# Designing an antibody Fv against succinate dehydrogenase

The target is succinate dehydrogenase from Rhodobacterales, possibly a single domain of it: MRRVTLIIASLAALGACSELSAEGDRIARASAKGVVNGVVANQFPGMNVAPITDCIIDNAAISEVYMIAEAAVVGPTPATSQLILDIAQRPATVECAANTALDSVLLGVR

The starting Fv, with each chain numbered sequentially: VH: EVQLQQSGTVLARPGASVKMSCEASGYLSGFSIMHWVKQRPGQGLEWIGAISLLSGNTSYIQKFKGKAKLTAVTSTTSVYMELSSLTNEDSAVYYCTLTNIPGLENYWGQGTLVTVSA VL: EIVLTQSPVTLSVTPGDSVSLSCRASRDINEFLHWFQQTSHESPRLLIKYASIRDSGIPSRFSGSGSGTDFTLSINSVETEDFGMYFCQQVFNTPLTFGGGTKLEIK

Predicted complex (target, then binder):
Amino acid sequence: MRRVTLIIASLAALGACSELSAEGDRIARASAKGVVNGVVANQFPGMNVAPITDCIIDNAAISEVYMIAEAAVVGPTPATSQLILDIAQRPATVECAANTALDSVLLGVR
Amino acid sequence: EVQLQQSGTVLARPGASVKMSCEASGYLSGFSIMHWVKQRPGQGLEWIGAISLLSGNTSYIQKFKGKAKLTAVTSTTSVYMELSSLTNEDSAVYYCTLTNIPGLENYWGQGTLVTVSA
Amino acid sequence: EIVLTQSPVTLSVTPGDSVSLSCRASRDINEFLHWFQQTSHESPRLLIKYASIRDSGIPSRFSGSGSGTDFTLSINSVETEDFGMYFCQQVFNTPLTFGGGTKLEIK
């Protein structure tokens, strides 16, 4: 006899959407990193800003990452720079940057 | 699905200006950026500039600064490009193309043919 | 501005052949390179985004690889609809730029 089987396909579709969104988020973070590097380097000439950049991106909301990533295509504005500096001043960002700098000194790299 | 509809063929005289449109239909999620691309007959693709549909911020390649002007209507998904001081070198097909994040989607319009002749 | 150099300019092949198209950037652009196809008198279409990610609906015979300055578009077993122009574009920094194109034509 034929059985009526409940087919639940929604989880597979949601998983595919999550993978596309995660890839988009990764790309946006990579693009924003380039923009942040530029802005931070202008504020601190001659300094290795890469550790600060990662901390800024890690402590930004996803919507803030997207706003920063846009500047890679349409150019940064004063609002872009101010947003990056605001994120840089967050307690979590400052702690991240301090911990990263301490790790570099303790490991003796440089 | 998003579709981009561009305005029709333009015949213009040297020295004139032309304003062409690109309208996106359908739902867009995330941040959308409209780019404009020039292609002369038998030649490659040349990026002109872009405008954010969210912020209205623009960027242009140096060759087109002062030549092209991109605008968007804040309440719609329509973008306009105005080309000024037309010369024979401006005769080309002009494409609009939309990129969207985080979906990493890309759409192209059908092109607008501009012919500049005396 | 970032210059993209595509090679070869023209590639003549028989359907069923496998080919590789090259795009070289004048500076490190990480993975921020797209590949477009333009056949006949149609609008370009996106094939590969961010060096290696196939766009939705693109056949698996197309693949992209590379990072930094050297990028490759590979087409395994070329089909008759694949003949046309192929362009790379960098999306690393404004102004965005295209390569000069590679024409894939039937031998």
């Amino acid at each position: 006899m034929r059985r009526v089987t409940l087919i639940i396909a929604s989880l597979a579709a949601l998983g595919a959407c999550s993978e596309l969104s995660a890839e988009g988020d990764r790309i946006a973070r990579a693009s924003a990193k380039g923009v942040v590097n530029g802005v931070v380097a202008n504020q601190f000439p001659g300094m290795n800003v890469a550790p600060i950049t990662d901390c800024i991106i890690d402590n930004a909301a996803i919507s803030e990452v997207y706003m920063i990533a846009e500047a890679a295509v349409v150019g940064p504005t004063p609002a872009t720079s101010q947003l990056i500096l605001d994120i840089a001043q967050r307690p979590a960002t400052v702690e991240c940057a301090a911990n990263t700098a301490l790790d570099s000194v303790l490991l003796g790299v440089r | 699905e998003v579709q981009l509809q561009q305005s029709g063929t333009v015949l213009a005289r040297p020295g004139a200006s032309v304003k062409m449109s690109c309208e996106a239909s359908g739902y867009l999620s995330g941040f959308s950026i409209m780019h404009w691309v020039k292609q002369r007959p038998g030649q490659g693709l040349e990026w002109i500039g872009a405008i954010s549909l969210l912020s209205g911020n623009t960027s242009y390649i140096q060759k087109f600064k002062g030549k092209a002007k991109l605008t968007a209507v804040t309440s719609t998904t329509s973008v306009y490009m105005e080309l000024s001081s037309l010369t024979n070198e401006d005769s080309a097909v002009y494409y609009c193309t939309l990129t969207n994040i985080p979906g990493l989607e890309n759409y192209w319009g059908q092109g607008t043919l501009v012919t500049v002749s005396a | 501005e970032i210059v993209l150099t595509q090679s070869p300019v023209t590639l003549s092949v028989t359907p069923g052949d496998s080919v590789s198209l090259s795009c070289r950037a004048s500076r490190d652009i990480n993975e921020f390179l797209h590949w477009f196809q333009q056949t006949s008198h149609e609008s370009p279409r996106l094939l590969i985004k961010y060096a290696s990610i196939r766009d939705s609906g693109i056949p698996s015979r197309f693949s992209g690889s590379g990072s930094g300055t050297d990028f490759t578009l590979s087409i395994n077993s070329v089909e008759t609809e694949d003949f046309g122009m192929y362009f790379c574009q960098q999306v690393f920094n404004t102004p965005l730029t295209f390569g000069g194109g590679t024409k894939l034509e039937i031998k």

Every structure and binding outcome here comes from computation, not measurement.

## Around target Glu23 to Ile27

Does predicted binding go up, go down or stay flat after light-chain Ile53→Phe? It goes far down from the starting design, which remains the reference. Ile53 only brushes target Glu23 and Arg26, and with phenylalanine the complex cannot be modelled with confidence. A rigid ring may be hard to accommodate here.

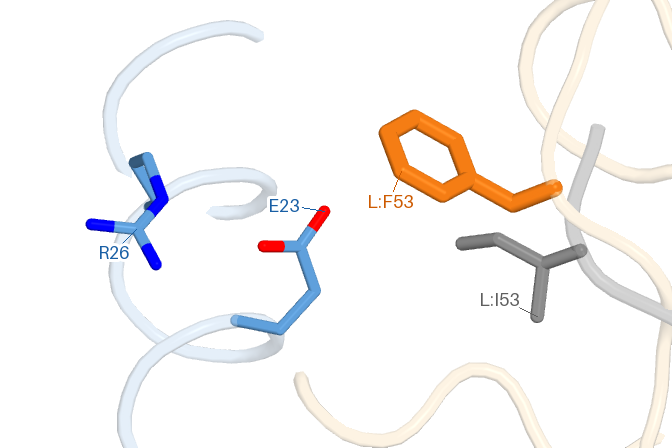
Light-chain Ile53→Phe beside target Glu23 and Arg26, with the old side chain gray, the new one orange and target residues blue. Here and below, any dashes link polar atoms that lie close in one sampled model; only those that persist from model to model count as bonds in the text.

Can heavy-chain Pro102→Trp be regarded as beneficial for engaging the target? No, it is predicted to be detrimental. This CDR-H3 proline rests against target Gly24, whereas the variant finds no reliable placement. Glycine allows a close approach, which may leave too little room for tryptophan.

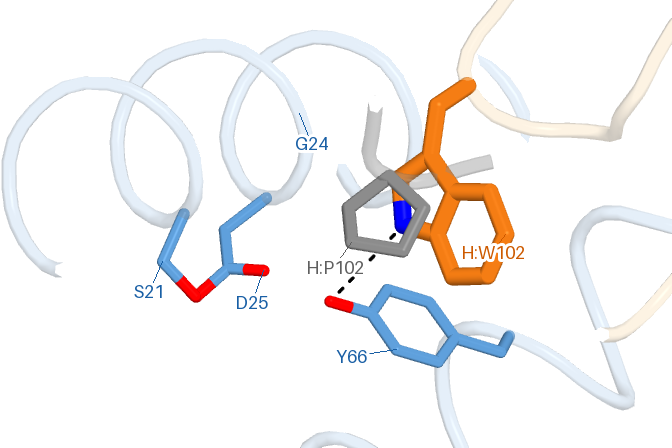
Heavy-chain Pro102→Trp with target Ser21, Gly24, Asp25 and Tyr66.

Is the binder improved by light-chain Tyr50→Arg? It appears not; predicted binding worsens. Tyrosine lies against target Ile27, and with arginine the binding mode becomes uncertain. A flexible, charged side chain is probably a poorer cover for that hydrophobic residue.

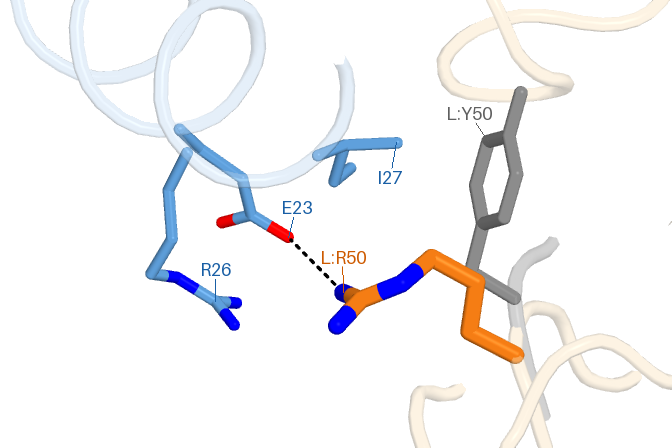
Light-chain Tyr50→Arg with target Glu23, Arg26 and Ile27.

## Target Tyr66 to Val74 and the surrounding loops

Do heavy-chain Phe31→Trp and Ala50→Met, with light-chain Asn93→Ile, leave binding intact? No, they severely impair predicted binding. In the reference, heavy-chain Phe31 meets target Tyr66, heavy-chain Ala50 grazes target Val73 and Val74, and light-chain Asn93 just reaches target Ala72. The variant has no dependable pose. Crowding is plausible, but no single mutation can be blamed.

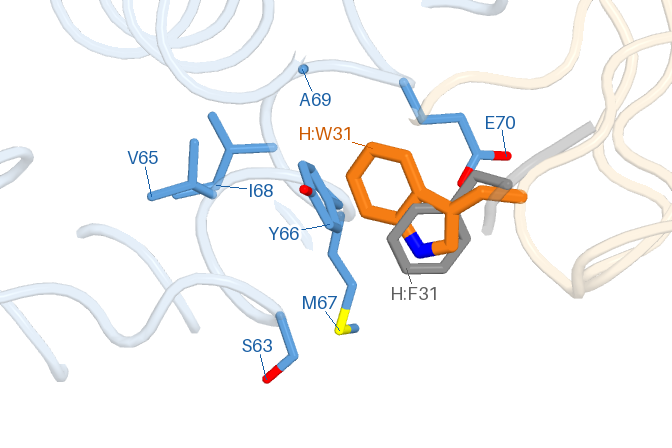
Heavy-chain Phe31→Trp, overlaid on the reference pose, near target Ser63, Tyr66, Met67 and Glu70.

Is binding up, down or flat after heavy-chain Ser55→Asn and Ser59→Lys, with light-chain Phe32→Trp? Sharply down, in the prediction. Beforehand, heavy-chain Ser55 hydrogen-bonds to target Glu70, heavy-chain Ser59 touches target Val74, and light-chain Phe32 covers target Ala30 and Ser31. Each replacement is larger, but the resulting model is too uncertain to show which matters.

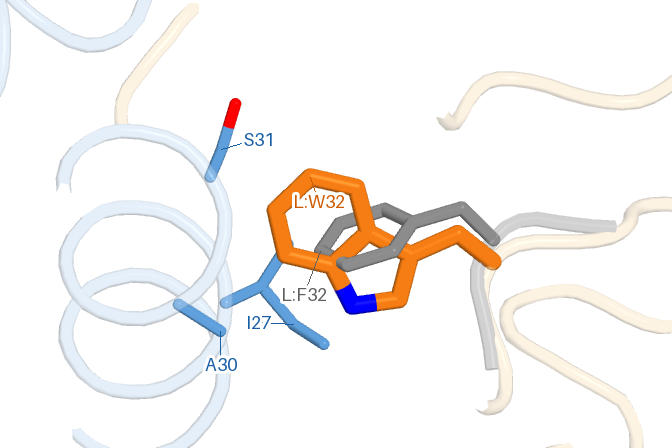
Light-chain Phe32→Trp, overlaid on the reference pose, with target Ile27, Ala30 and Ser31.

Does heavy-chain Leu54→Arg count as beneficial? Yes, the predicted benefit is large, and this variant becomes the reference. The CDR-H2 leucine makes no consistent target contact, while arginine forms a salt bridge with target Glu70. Heavy-chain Ser55 loses its hydrogen bond to that glutamate, so pairing a long, positive side chain with the carboxylate seems well worth the trade.

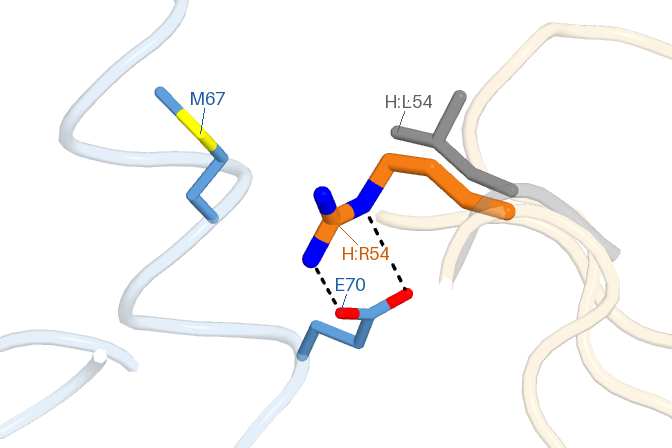
Heavy-chain Leu54→Arg with target Met67 and Glu70.

Does heavy-chain Ala50→Tyr make a better binder? It appears not; computed binding is far worse. Alanine makes glancing contact with target Val73 and Val74, and tyrosine leaves no convincing pose. Light contact need not mean spare room, and the ring may obstruct the valines' approach.

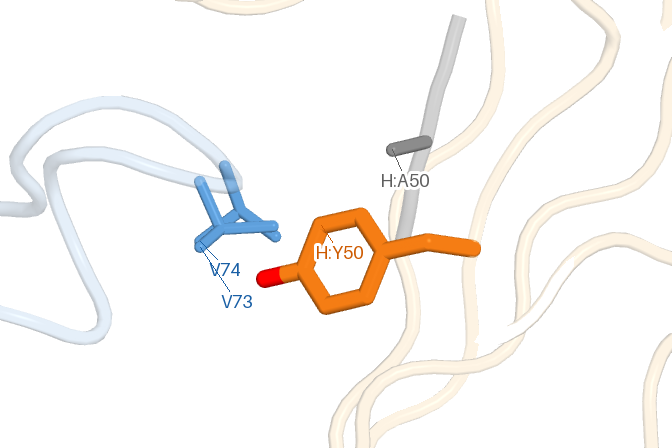
Heavy-chain Ala50→Tyr with target Val73 and Val74.

Is binding preserved after heavy-chain Ser52→Asn, with light-chain Asn93→Gly and Thr94→Gln? No, it is predicted to suffer greatly. Heavy-chain Ser52 originally hydrogen-bonds to target Glu70, and light-chain Asn93 skims target Ala72. Light-chain Thr94 pairs backbone to backbone with that alanine, and it both touches target Val73 and hydrogen-bonds to its backbone. The variant cannot be placed reliably. These close polar contacts may need short side chains, though the mutations' effects cannot be separated.

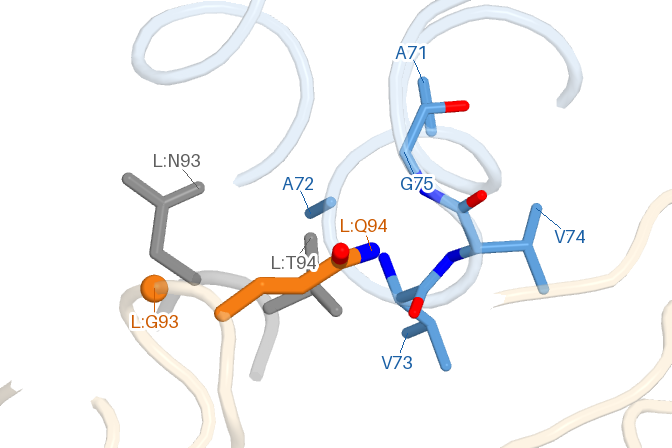
Light-chain Thr94→Gln and Asn93→Gly, overlaid on the reference pose, with target Ala71 through Gly75.

Does binding rise, fall or hold after heavy-chain Ile101→Leu? It is predicted to rise, and the mutation joins the reference. Isoleucine presses against target Tyr66, Ala69 and Glu70, while leucine only brushes target Gly24, Ala28, Tyr66 and Ala69. Elsewhere, heavy-chain Ser52 gains contact with target Val74, and heavy-chain Pro102 loses target Ala28. These contacts do not clearly explain the gain.

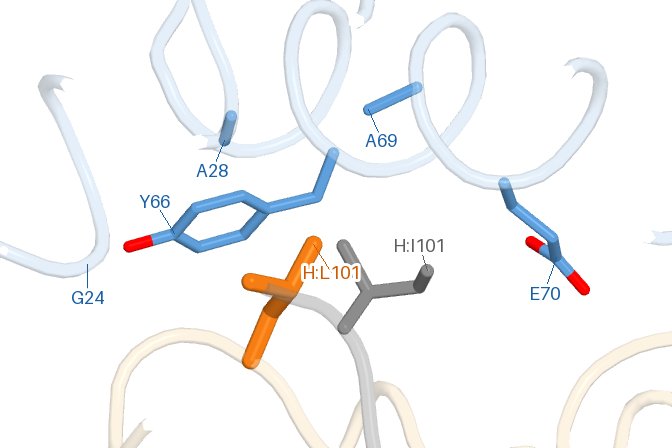
Heavy-chain Ile101→Leu with target Gly24, Ala28, Tyr66, Ala69 and Glu70.

Is heavy-chain Thr58→Ile helpful for engaging the target? No, it is predicted to be inconsequential, and it is not kept. Either residue only grazes target Val74, so the added hydrophobic surface probably has little to cover.

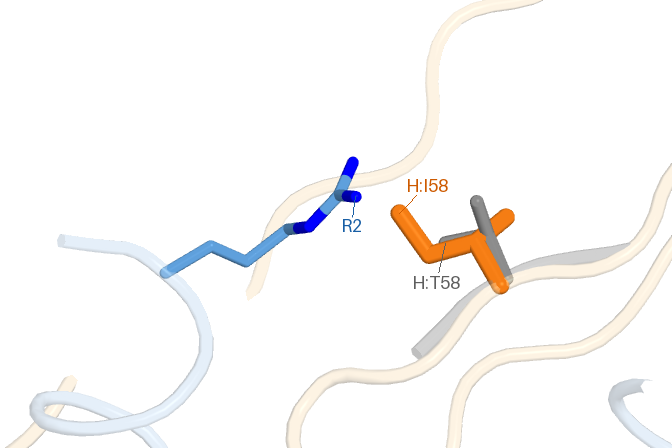
Heavy-chain Thr58→Ile with target Arg2, the reference binder overlaid on the variant's pose.

Is the design improved by heavy-chain Ile51→Leu, Arg54→Thr and Ser59→Asn? It appears not; modelled binding worsens greatly. Position 51 stays marginal to target Val74. Thr54 scarcely reaches target Glu70, giving up arginine's salt bridge and its contact with target Met67. Asn59 keeps touching target Val74 and adds a hydrogen bond to the backbone of target Val73, but light-chain Thr94 loses its hydrogen bonds to the target backbone. The losses plausibly outweigh the new bond, though none is tested alone.

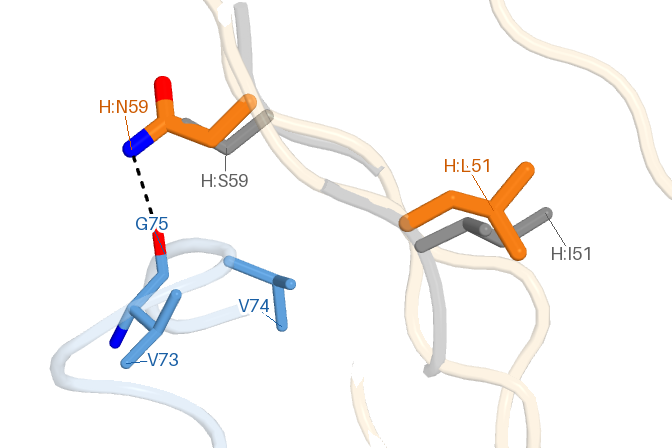
Heavy-chain Ser59→Asn and Ile51→Leu with target Val73, Val74 and Gly75.

## Across both helical stretches

Does heavy-chain Phe31→Gln leave binding intact? No, it badly impairs predicted binding. The CDR-H1 ring spans target Ser63, Tyr66 and Met67, of which glutamine keeps only Tyr66. CDR-H3 gains some contacts, but heavy-chain Ile33 loses its packing against target Glu70, as does heavy-chain Ser52 against target Val74. This patch seems to favor a broad, nonpolar face.

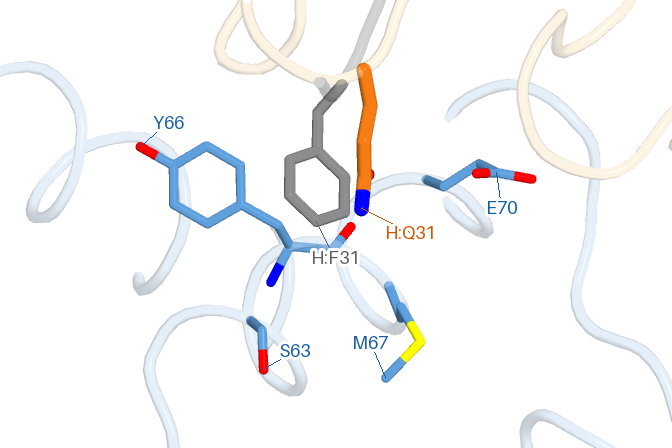
Heavy-chain Phe31→Gln with target Ser63, Tyr66, Met67 and Glu70.

Up, down or flat: where does binding go after light-chain Phe32→Leu? The prediction is about flat, so the reference keeps phenylalanine. The ring contacts target Ala30 and Ser31, and leucine retains only Ser31. An aromatic side chain therefore looks dispensable here.

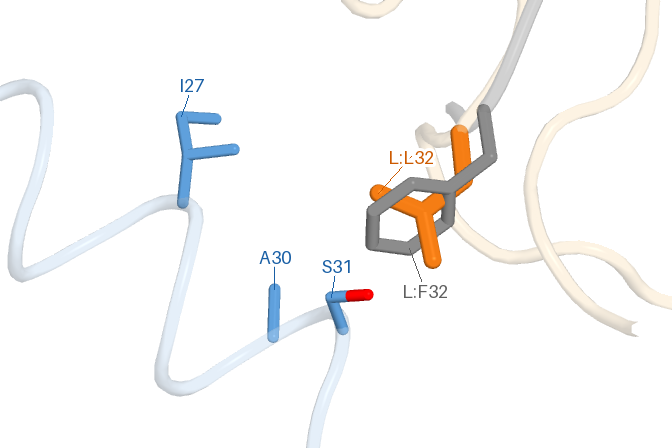
Light-chain Phe32→Leu with target Ile27, Ala30 and Ser31.

Can heavy-chain Pro102→Leu be considered beneficial? No, it is computed to be detrimental. Proline now touches target Gly24 and Tyr66, and leucine keeps Tyr66 while exchanging Gly24 for target Ala28 and Ala69. Taken with the tryptophan result, this suggests that extra hydrophobic bulk does not help here.

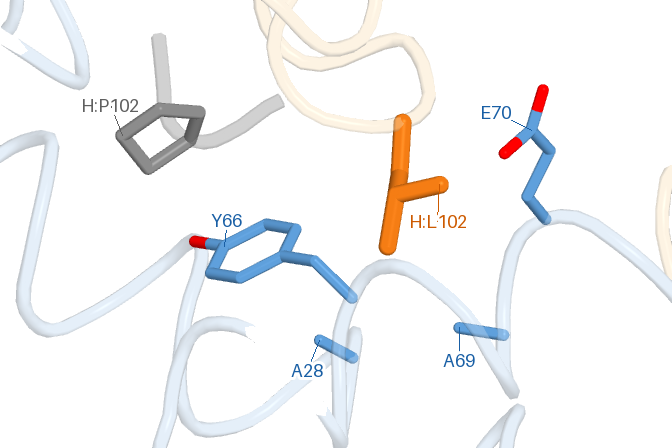
Heavy-chain Pro102→Leu with target Ala28, Tyr66, Ala69 and Glu70, the reference binder overlaid on the variant's pose.

Does light-chain Tyr50→Trp improve the binder? It appears not; predicted binding is much worse. Tyrosine's fit against target Ile27 gives way to an uncertain complex. Since arginine also does poorly, the site may depend on tyrosine's particular size and shape.

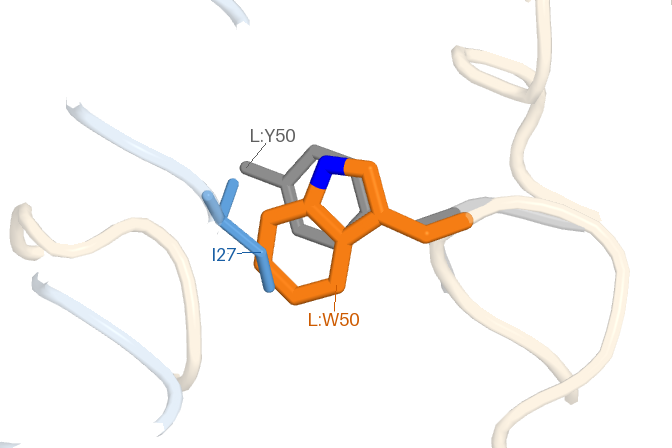
Light-chain Tyr50→Trp with target Ile27.

Does binding hold up after heavy-chain Ser52→Val? No, it is expected to weaken greatly. Valine still touches target Glu70 and Val74, but lacks the hydroxyl for serine's hydrogen bond to the glutamate. The pose shifts, and heavy-chain Ile33, Asn57 and Leu104 lose their packing against target Glu70, Val74 and Gly24, respectively. That hydrogen bond may help align the wider interface.

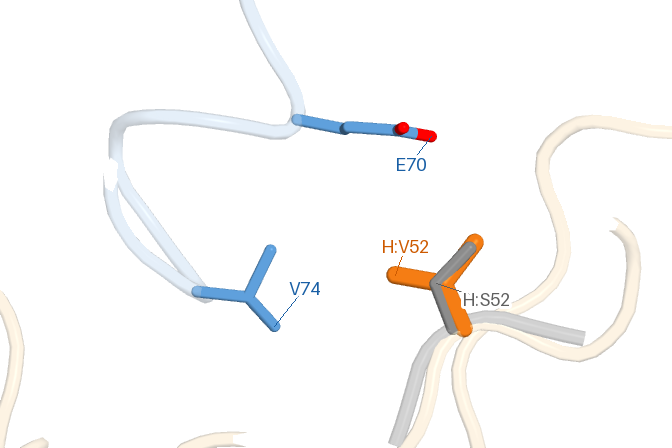
Heavy-chain Ser52→Val with target Glu70 and Val74, the reference binder overlaid on the variant's pose.

Is binding up, down or flat after heavy-chain Asn57→Asp and Pro102→Glu, with light-chain Ile53→Met? Up, in the prediction, and all three mutations enter the reference. Heavy-chain position 57 still meets target Val74, and light-chain position 53 still meets target Glu23. Heavy-chain Glu102 keeps proline's contact with target Tyr66 but loses target Gly24. Heavy-chain Phe31 and Leu101 gain packing against target Glu70, with which heavy-chain Ser52 keeps only its hydrogen bond. The interface may settle more favorably, but no single mutation can take the credit.

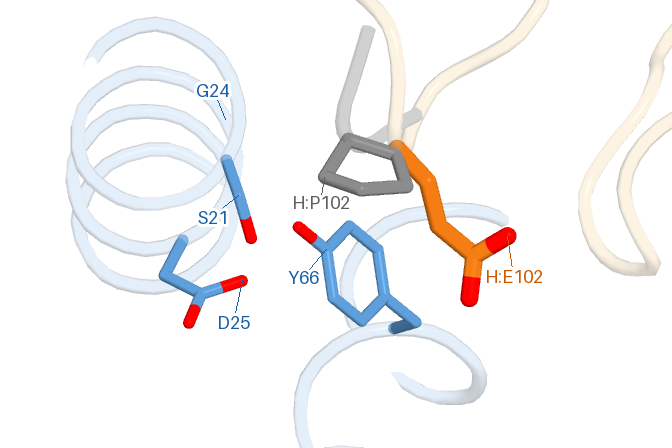
Heavy-chain Pro102→Glu with target Ser21, Gly24, Asp25 and Tyr66.

## The whole interface

The best design carries heavy-chain Leu54→Arg, Asn57→Asp, Ile101→Leu and Pro102→Glu, plus light-chain Ile53→Met. Its interface is confidently modelled, and its predicted binding is far better than that of the starting design.

Its sequence is: VH: EVQLQQSGTVLARPGASVKMSCEASGYLSGFSIMHWVKQRPGQGLEWIGAISLRSGDTSYIQKFKGKAKLTAVTSTTSVYMELSSLTNEDSAVYYCTLTNLEGLENYWGQGTLVTVSA VL: EIVLTQSPVTLSVTPGDSVSLSCRASRDINEFLHWFQQTSHESPRLLIKYASMRDSGIPSRFSGSGSGTDFTLSINSVETEDFGMYFCQQVFNTPLTFGGGTKLEIK

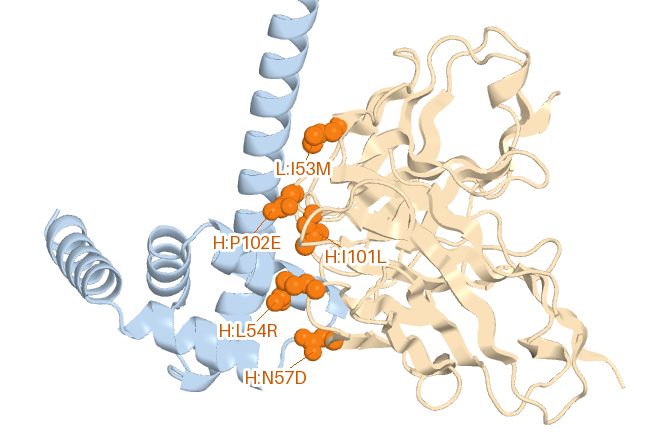
The final complex, with the target pale blue, the binder pale orange and side chains that differ from the start as orange spheres.

The predictions favor a binder organized around target Glu70, with arginine at heavy-chain 54 for a salt bridge and a small hydroxyl side chain at heavy-chain 52 for a hydrogen bond. Around these they favor nonpolar cover: heavy-chain Phe31 and Leu101 on the helix bearing target Tyr66, heavy-chain Ile33 on target Val73, and light-chain Tyr50 with heavy-chain Leu104 on target Ile27. The best model also retains light-chain Thr94's hydrogen bonds to the target backbone and light-chain Glu31's salt bridge with target Arg26, although no variant isolates either.

The predictions tolerate isoleucine at heavy-chain 58 and leucine at light-chain 32. They disfavor large side chains at heavy-chain 50, hydrophobic bulk at heavy-chain 102, glutamine at heavy-chain 31, phenylalanine at light-chain 53, and arginine or tryptophan at light-chain 50. Overall, they favor keeping the snug packing and satisfying target Glu70 over adding larger rings.